# Recognizing a helix-and-loop surface on a DUF1330 protein

Exposed backbone offers hydrogen bonds, but a binder must replace the water that already satisfies them, at the right distance and angle. This site on an alphaproteobacterial DUF1330 domain-containing protein poses that problem amid mixed charges: glycine and proline loops lie beside helices bearing glutamate and lysine.

The target sequence is: MSKHRGHEHGLAILGEMLDFIFGISKLKELEVDMPAYLIADIEVTNPEGFKKYQEAVPATVEKHGGRYMVRGGDVEPMEGNWKPKRMVVLEFPNMTTLKKWYKSDDYQNIIADRTDNSIGNMVFVDGY

The starting nanobody is: EVQLVESGGGLVQAGGSLRLSCVASGITSGLNYMAWYRQPPGNERDWVATIRGDKTYYADSVKGRFTVSRDNAKNTLYLQMNSLEPEDTATYYCWDMKNQIWGQGTLVTVSS

Predicted structure:
Amino acid sequence: MSKHRGHEHGLAILGEMLDFIFGISKLKELEVDMPAYLIADIEVTNPEGFKKYQEAVPATVEKHGGRYMVRGGDVEPMEGNWKPKRMVVLEFPNMTTLKKWYKSDDYQNIIADRTDNSIGNMVFVDGY
Amino acid sequence: EVQLVESGGGLVQAGGSLRLSCVASGITSGLNYMAWYRQPPGNERDWVATIRGDKTYYADSVKGRFTVSRDNAKNTLYLQMNSLEPEDTATYYCWDMKNQIWGQGTLVTVSS
């Protein structure tokens, strides 16, 4: 890991850019070390259309180094008003890889089979 | 700084075998999130295989013929390629998913 002590040696704009770049590099190293998670609750509105998505998506996840932590397992509501129907949790090596999978042609080519046939919520969350 | 160096490419006749190596140098996370890609001449880069921990996944075009493995003691990822076909001709790259680093590539040419 490179250590950088910010040295500003003249051109203030250049010095500020160099310090910013080194700071971004350190943040990226920390991000690389943490897994990242996709967490979704999904209500399937058209099972036949959604089935196409269900059958196609695991291969895209596996190609990009992800895995299912939860895939529609039984849900027990414990507190509050949240009563999700279908929960999905995916784990990826880090946030960069999770976003790369999401934006990939592999996933984008099938995303409509989910979005046209379900409603719900989805977040990407950094792991601990 | 992580660097990946592929080797083992060359000319082989159809039906033959090759084993590619990808040696990682620098501080890595133990080769737990790696992939092989290939780029045929004049074409885009295609996914070949992924290794995640103890699990391996393969493109349909190579299943049953190619095997990914690793030797953590040598910091090396392998791609065993059997029953090679002319369509397997490509430059092969290893990819470190966590560090977002490509190797330089190694050329495999399969002649008929």
């Amino acid at each position: 890991m490179s250590k950088h002590r910010g040295h500003e040696h003249g051109l203030a704009i250049l010095g500020e850019m160099l310090d910013f770049i080194f700071g971004i590099s350190k943040l990226k190293e920390l991000e690389v070390d943490m897994p990242a998670y996709l967490i979704a609750d999904i209500e399937v509105t058209n099972p036949e259309g959604f089935k196409k998505y269900q059958e196609a998506v695991p291969a895209t996840v596996e190609k990009h180094g992800g895995r299912y932590m939860v895939r529609g397992g039984d849900v027990e509501p414990m507190e509050g008003n949240w009563k999700p129907k279908r929960m999905v949790v995916l784990e990826f090596p880090n946030m960069t890889t999770l976003k790369k999978w999401y934006k990939s042609d592999d996933y984008q080519n099938i995303i409509a089979d989910r979005t046209d046939n379900s409603i719900g919520n989805m977040v990407f969350v950094d792991g601990y | 700084e992580v660097q990946l160096v592929e080797s083992g490419g060359g000319l082989v006749q159809a039906g033959g075998s090759l084993r590619l190596s990808c040696v990682a140098s620098g501080i890595t996370s133990g080769l737990n999130y790696m992939a092989w890609y290939r780029q045929p001449p004049g074409n885009e880069r295609d996914w070949v295989a992924t290794i995640r921990g103890d699990k391996t996944y393969y493109a349909d075009s190579v299943k049953g013929r190619f095997t990914v493995s690793r030797d953590n003691a040598k910091n090396t990822l392998y791609l065993q390629m059997n029953s090679l076909e002319p369509e397997d001709t490509a430059t092969y790259y290893c990819w470190d998913m966590k560090n977002q680093i490509w190797g330089q590539g190694t050329l495999v040419t399969v002649s008929s």

Numbering runs sequentially along each chain, without an antibody scheme. All structures and binding effects here come from computation rather than measurement. Each round edits the parent sequence, the best design up to that point.

## Round 1: T50N

Thr50, in the binder's CDR2, hydrogen-bonds to the backbone of target Lys63. The predicted affinity conferred by T50N trails that of the parent sequence by a wide margin. No reliable binding arrangement emerges. Asparagine is also polar, but its longer reach may misplace the bonding group.

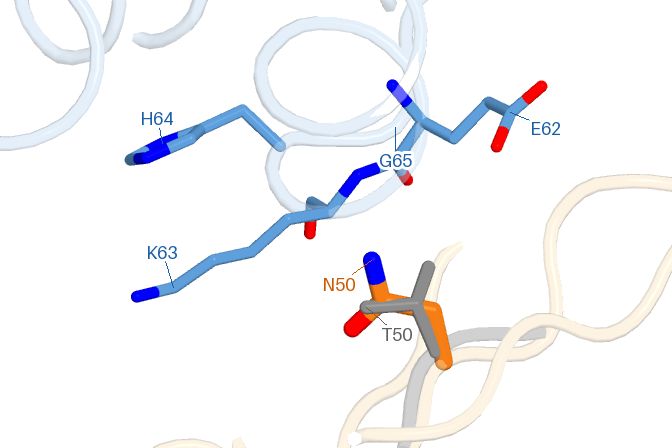
T50N beside target Lys63 and His64, with the old side chain gray, the new one orange and the target blue. These views use one predicted model apiece and draw its polar contacts as dashes; the text counts only contacts that most of the models share.

## Round 2: R52P

Binder Arg52, also in CDR2, hydrogen-bonds to the target's Gly65 backbone, forms a salt bridge with Glu91 and lies against the like-charged Arg67. R52P probably leaves the binder holding the target far less tightly. The complex becomes uncertain. Proline donates no hydrogen bonds and may distort the loop.

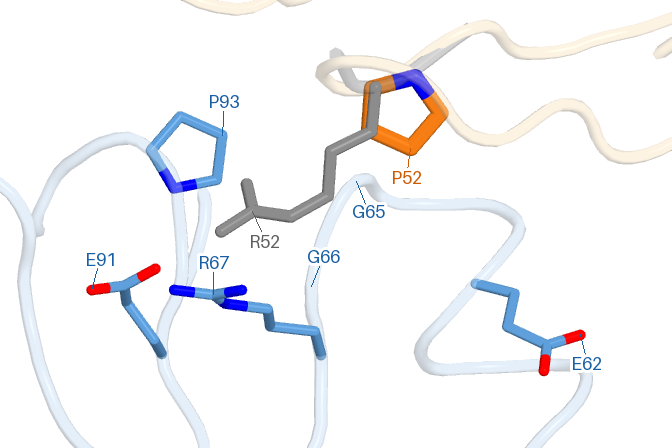
R52P near target Gly65, Arg67 and Glu91.

## Round 3: R52E

R52E reverses the binder's charge beside target Gly65, Arg67 and Glu91. The variant is predicted to perform much worse than the parent sequence, with no dependable placement. Glutamate might attract Arg67, but it cannot donate to backbone carbonyls and could repel the target's Glu62 and Glu91.

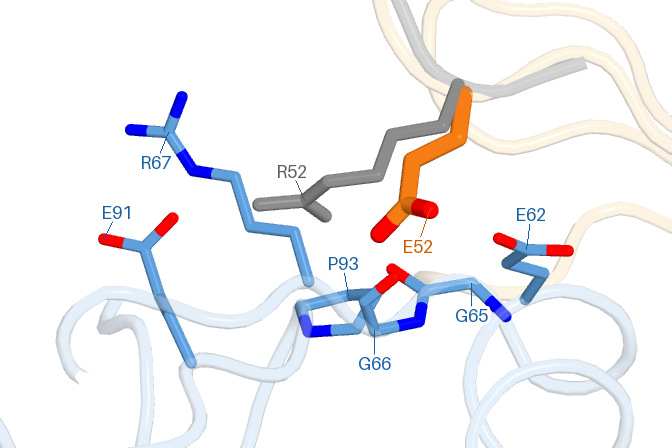
R52E amid target Glu62, Arg67 and Glu91.

## Round 4: Y33Q

Tyr33, in the binder's CDR1, rests against target Pro93. The computed affinity with Y33Q falls far below that of the parent sequence, and the docking is unresolved. Aromatic faces pair well with proline rings, and a flexible amide is probably a poor substitute.

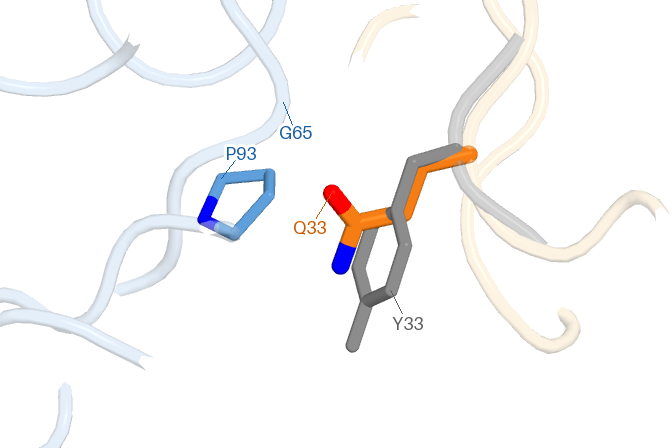
Y33Q with target Gly65 and Pro93.

## Round 5: K98Y

Binder Lys98, in CDR3, touches target Val32 and Pro93, hydrogen-bonds to the Val32 backbone and uses its own backbone to bond with Asn94. K98Y is expected to leave the binder gripping the target more tightly. Tyr98 gives up Val32 but keeps the Asn94 bond and lies against Asp33, Pro93 and Asn94. A rigid ring plausibly covers these loops better than a flexible chain. K98Y joins the parent sequence.

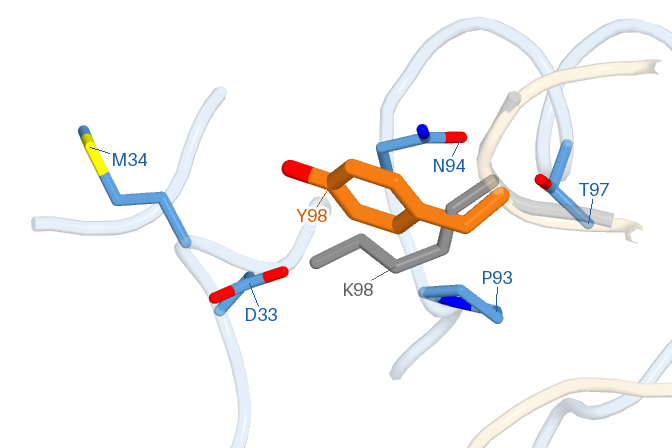
K98Y against target Asp33, Pro93 and Asn94.

## Round 6: G30L

Gly30, in the binder's CDR1, has no persistent contact with the target. The G30L variant is predicted to perform on par with the parent sequence. Leucine finds no lasting partner either, which probably explains the indifference. Glycine stays.

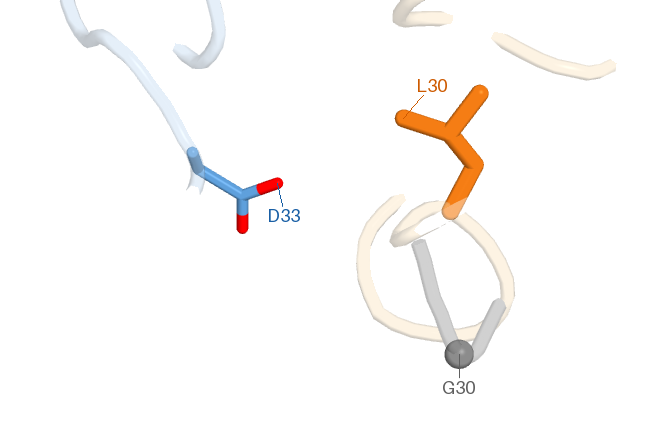
G30L with target Asp33.

## Round 7: W95G

In the current parent sequence, CDR3's Trp95 leans against target Lys100. The modelled affinity conferred by W95G lags far behind, and no credible complex forms. Glycine removes a broad surface for the lysine's hydrocarbon chain and may also loosen the base of CDR3.

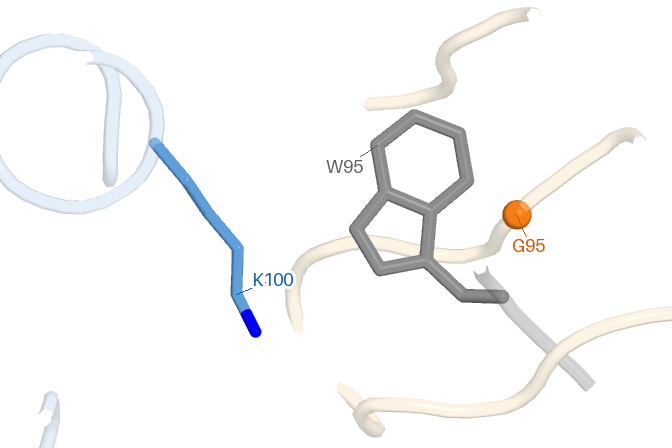
W95G beside target Lys100.

## Round 8: Y98R

Binder Tyr98 covers target Asp33, Pro93 and Asn94. Y98R probably leaves the binder attached much less tightly. Arg98 touches Asp33, hydrogen-bonds to its backbone and retains the backbone bond to Asn94. However, the close fit against Pro93 and Asn94 disappears, as does binder Thr50's packing against target Lys63. Since tyrosine also outdoes lysine, ring coverage seems more valuable here than positive charge, despite the neighboring aspartate.

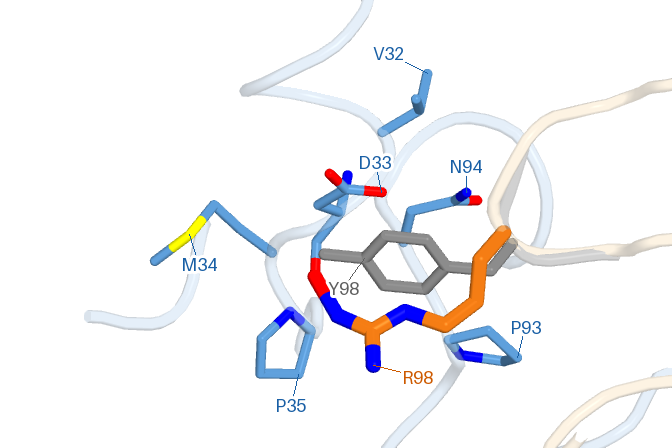
Y98R near target Asp33, Pro93 and Asn94.

## Round 9: R52W

With Tyr98 in place, binder Arg52 still touches target Gly65 and Arg67 but no longer shows its hydrogen bond or salt bridge. The R52W variant is computed to perform far worse than the parent sequence. Its position on the target is indeterminate. The edit removes a like-charge pairing, but the rigid indole may be too bulky for this loop.

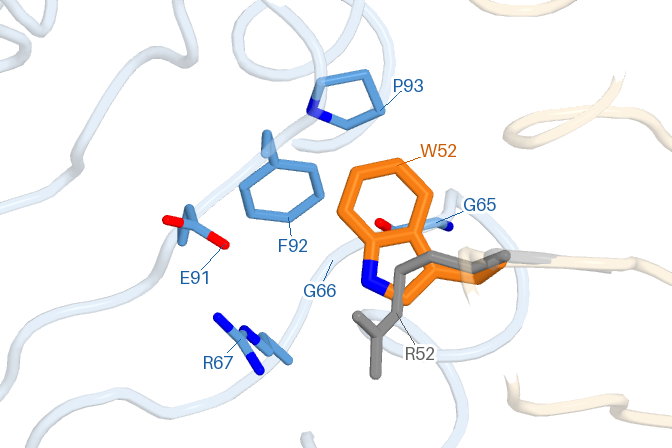
R52W with target Gly65, Gly66 and Arg67.

## Round 10: Y33H

Y33H puts a smaller, more polar ring where binder Tyr33 meets target Pro93. Its predicted affinity trails that of the parent sequence badly, with no trustworthy structure for the complex. Aromatic character alone is apparently insufficient.

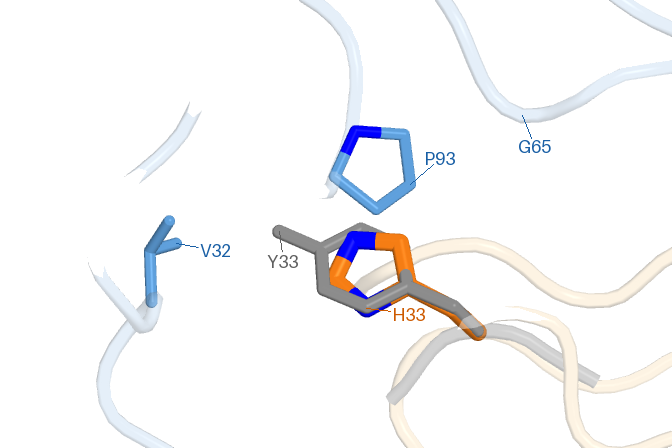
Y33H near target Val32 and Pro93.

## Round 11: Q100K

Binder Gln100, in CDR3, sits against target Thr96. Q100K probably leaves the binder holding on far more weakly, and no settled arrangement is found. The new charge may be unwelcome near the target's own Lys100, though the contacts do not establish this.

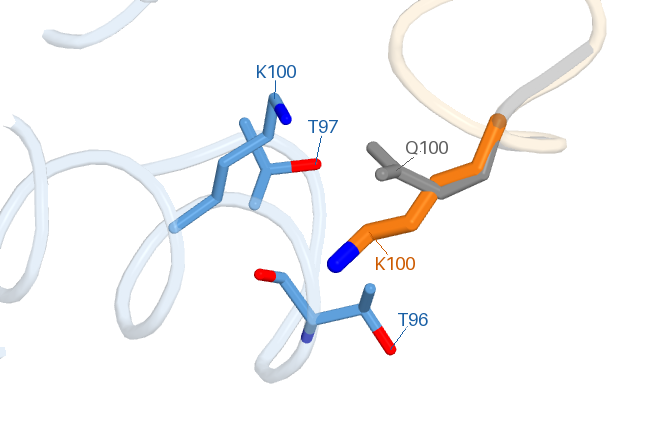
Q100K beside target Thr96, Thr97 and Lys100.

## Round 12: W95I

W95I places a branched aliphatic group where binder Trp95 meets target Lys100. The variant is predicted to perform much worse than the parent sequence and does not dock convincingly. Taken with glycine, this suggests a need for the indole's breadth, which hydrophobicity alone cannot meet.

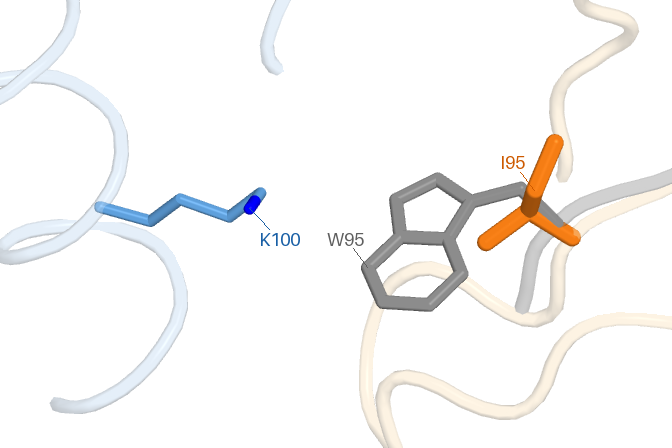
W95I with target Lys100.

## Round 13: R52N

R52N shortens and neutralizes binder Arg52, which lies against target Gly65 and Arg67. The predicted affinity conferred by R52N exceeds that of the parent sequence. The binder shifts, and Asn52 touches Gly65 while hydrogen-bonding to the backbones of Glu62 and Gly66. Binder Tyr98 also gains a hydrogen bond to the target's Asp33 backbone.

A compact amide can both donate and accept hydrogen bonds, and it avoids repelling Arg67. The fit to the backbone likely matters, because removing the positive charge does not rescue proline, glutamate or tryptophan. R52N is carried forward alongside K98Y.

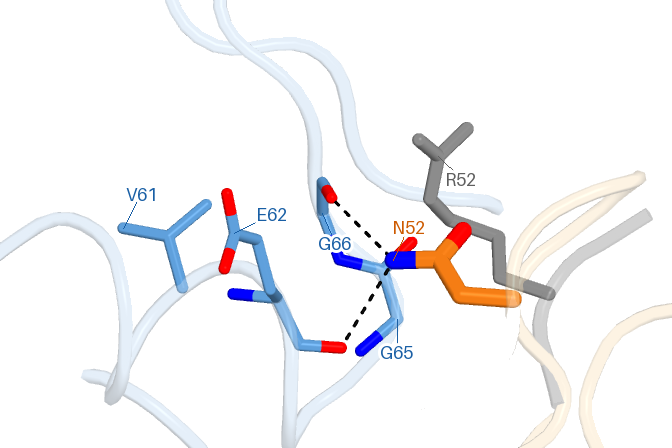
R52N near target Glu62, Gly65 and Gly66.

## Round 14: Y33R

Binder Tyr33 still rests on target Pro93. Y33R is expected to leave the binder bound far less tightly. In a shifted arrangement, Arg33 touches Pro93 and Gly65, hydrogen-bonds to the Gly65 backbone and forms a salt bridge with Glu91, while approaching the like-charged Arg67. Binder Lys55 and Tyr57 gain polar links to target Glu62, and binder Met97 gains a backbone bond to target Asn94.

Meanwhile, the binder's Trp95 loses target Lys100, and its Tyr98 no longer lies against Asn94. The new polar links, which must compete with water, apparently cannot repay the lost aromatic packing and the repulsion.

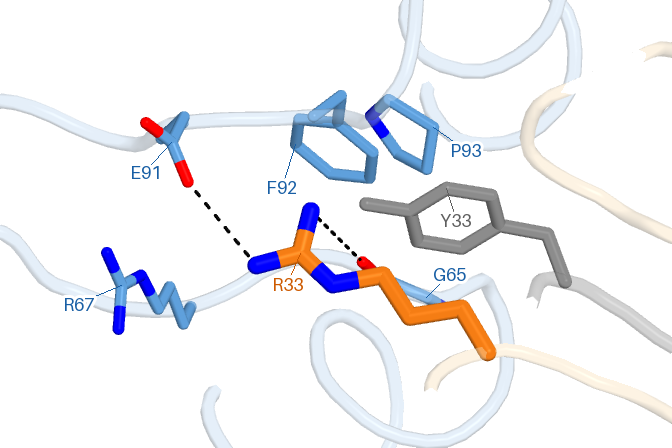
Y33R among target Gly65, Arg67, Glu91 and Pro93.

## Round 15: Y33F

Y33F removes only the hydroxyl from the binder ring that meets target Pro93. The variant is predicted to perform far worse than the parent sequence, with no reliable docking. The hydroxyl therefore seems important, but Tyr33 shows no hydrogen bond to the target, so the contacts leave the result unexplained.

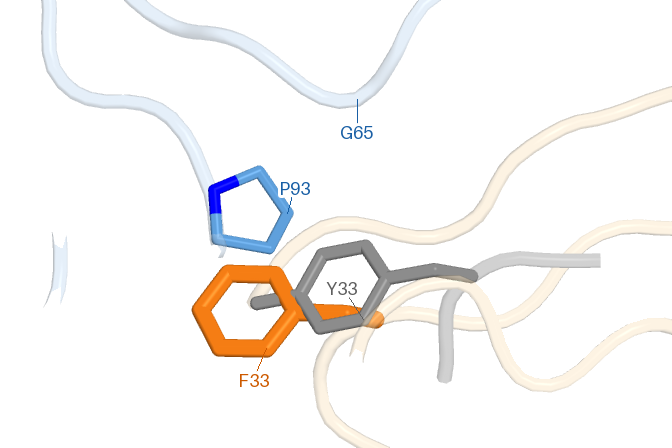
Y33F beside target Gly65 and Pro93.

## Round 16: Q100F

Q100F replaces the binder's amide beside target Thr96 with an aromatic ring. The computed affinity falls well short of the parent sequence's, and the binding geometry is unclear. With lysine also disfavored, this polar helix surface may suit a neutral, polar partner of modest size.

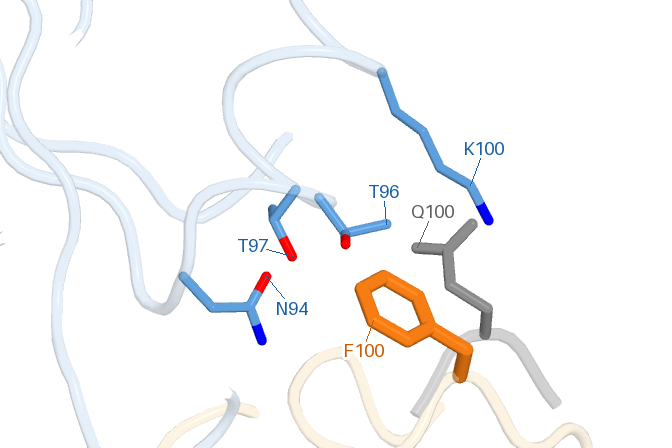
Q100F near target Asn94, Thr96 and Thr97.

## Round 17: N52L

Binder Asn52 touches target Gly65 and bonds to the Glu62 and Gly66 backbones. N52L probably leaves the binder holding the target much less tightly, and no convincing complex results. Leucine resembles asparagine in shape but cannot make those bonds, which suggests that the amide's polarity matters as well as its size.

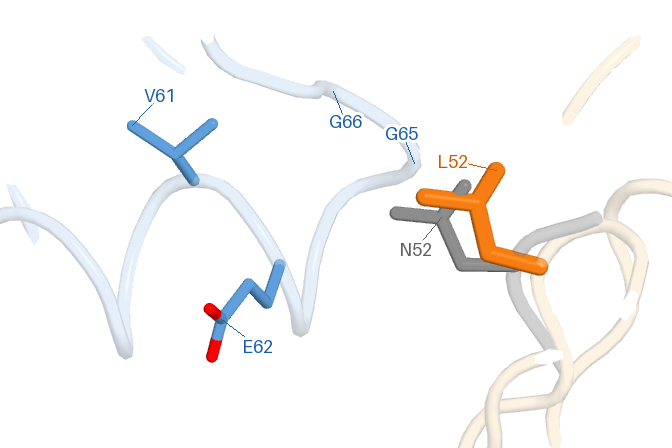
N52L with target Glu62, Gly65 and Gly66.

## The resulting design

The best design carries R52N/K98Y. It is predicted to bind far better than the starting nanobody, and its interface is modelled with confidence.

Its sequence is: EVQLVESGGGLVQAGGSLRLSCVASGITSGLNYMAWYRQPPGNERDWVATINGDKTYYADSVKGRFTVSRDNAKNTLYLQMNSLEPEDTATYYCWDMYNQIWGQGTLVTVSS

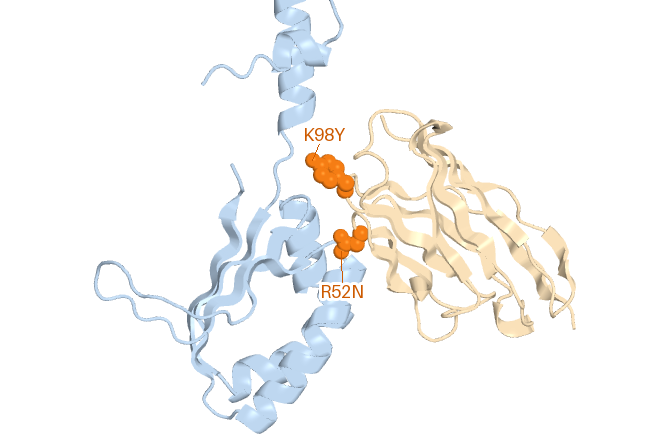
The whole complex, with the target pale blue, the binder pale orange and the changed side chains as orange spheres.

## What this target asks of a binder

The predictions favor aromatic cover for the target's Pro93 loop and Lys100. Binder Tyr33 meets Pro93, and even phenylalanine cannot replace it. Tyr98 spans Asp33, Pro93 and Asn94, and hydrogen-bonds to both the side chain and backbone of Asp33. Trp95 supplies a broad face for Lys100.

Along the target's Glu62 to Gly66 stretch, the predictions favor short, neutral hydrogen-bonding side chains: threonine at binder position 50 and asparagine at 52. Glutamine is preferred at 100, beside target Thr96. Binder Trp47, Tyr57 and Met97 meet target Lys63, Glu62 and His64 respectively, and Met97's backbone bonds to Thr97, but these positions remain untested. Position 30 accepts leucine without predicted benefit.

The predictions argue against shrinking the aromatic residues, putting hydrophobic groups at 52 or 100, and introducing charge at 33, 52, 98 or 100, even where an opposite charge lies nearby.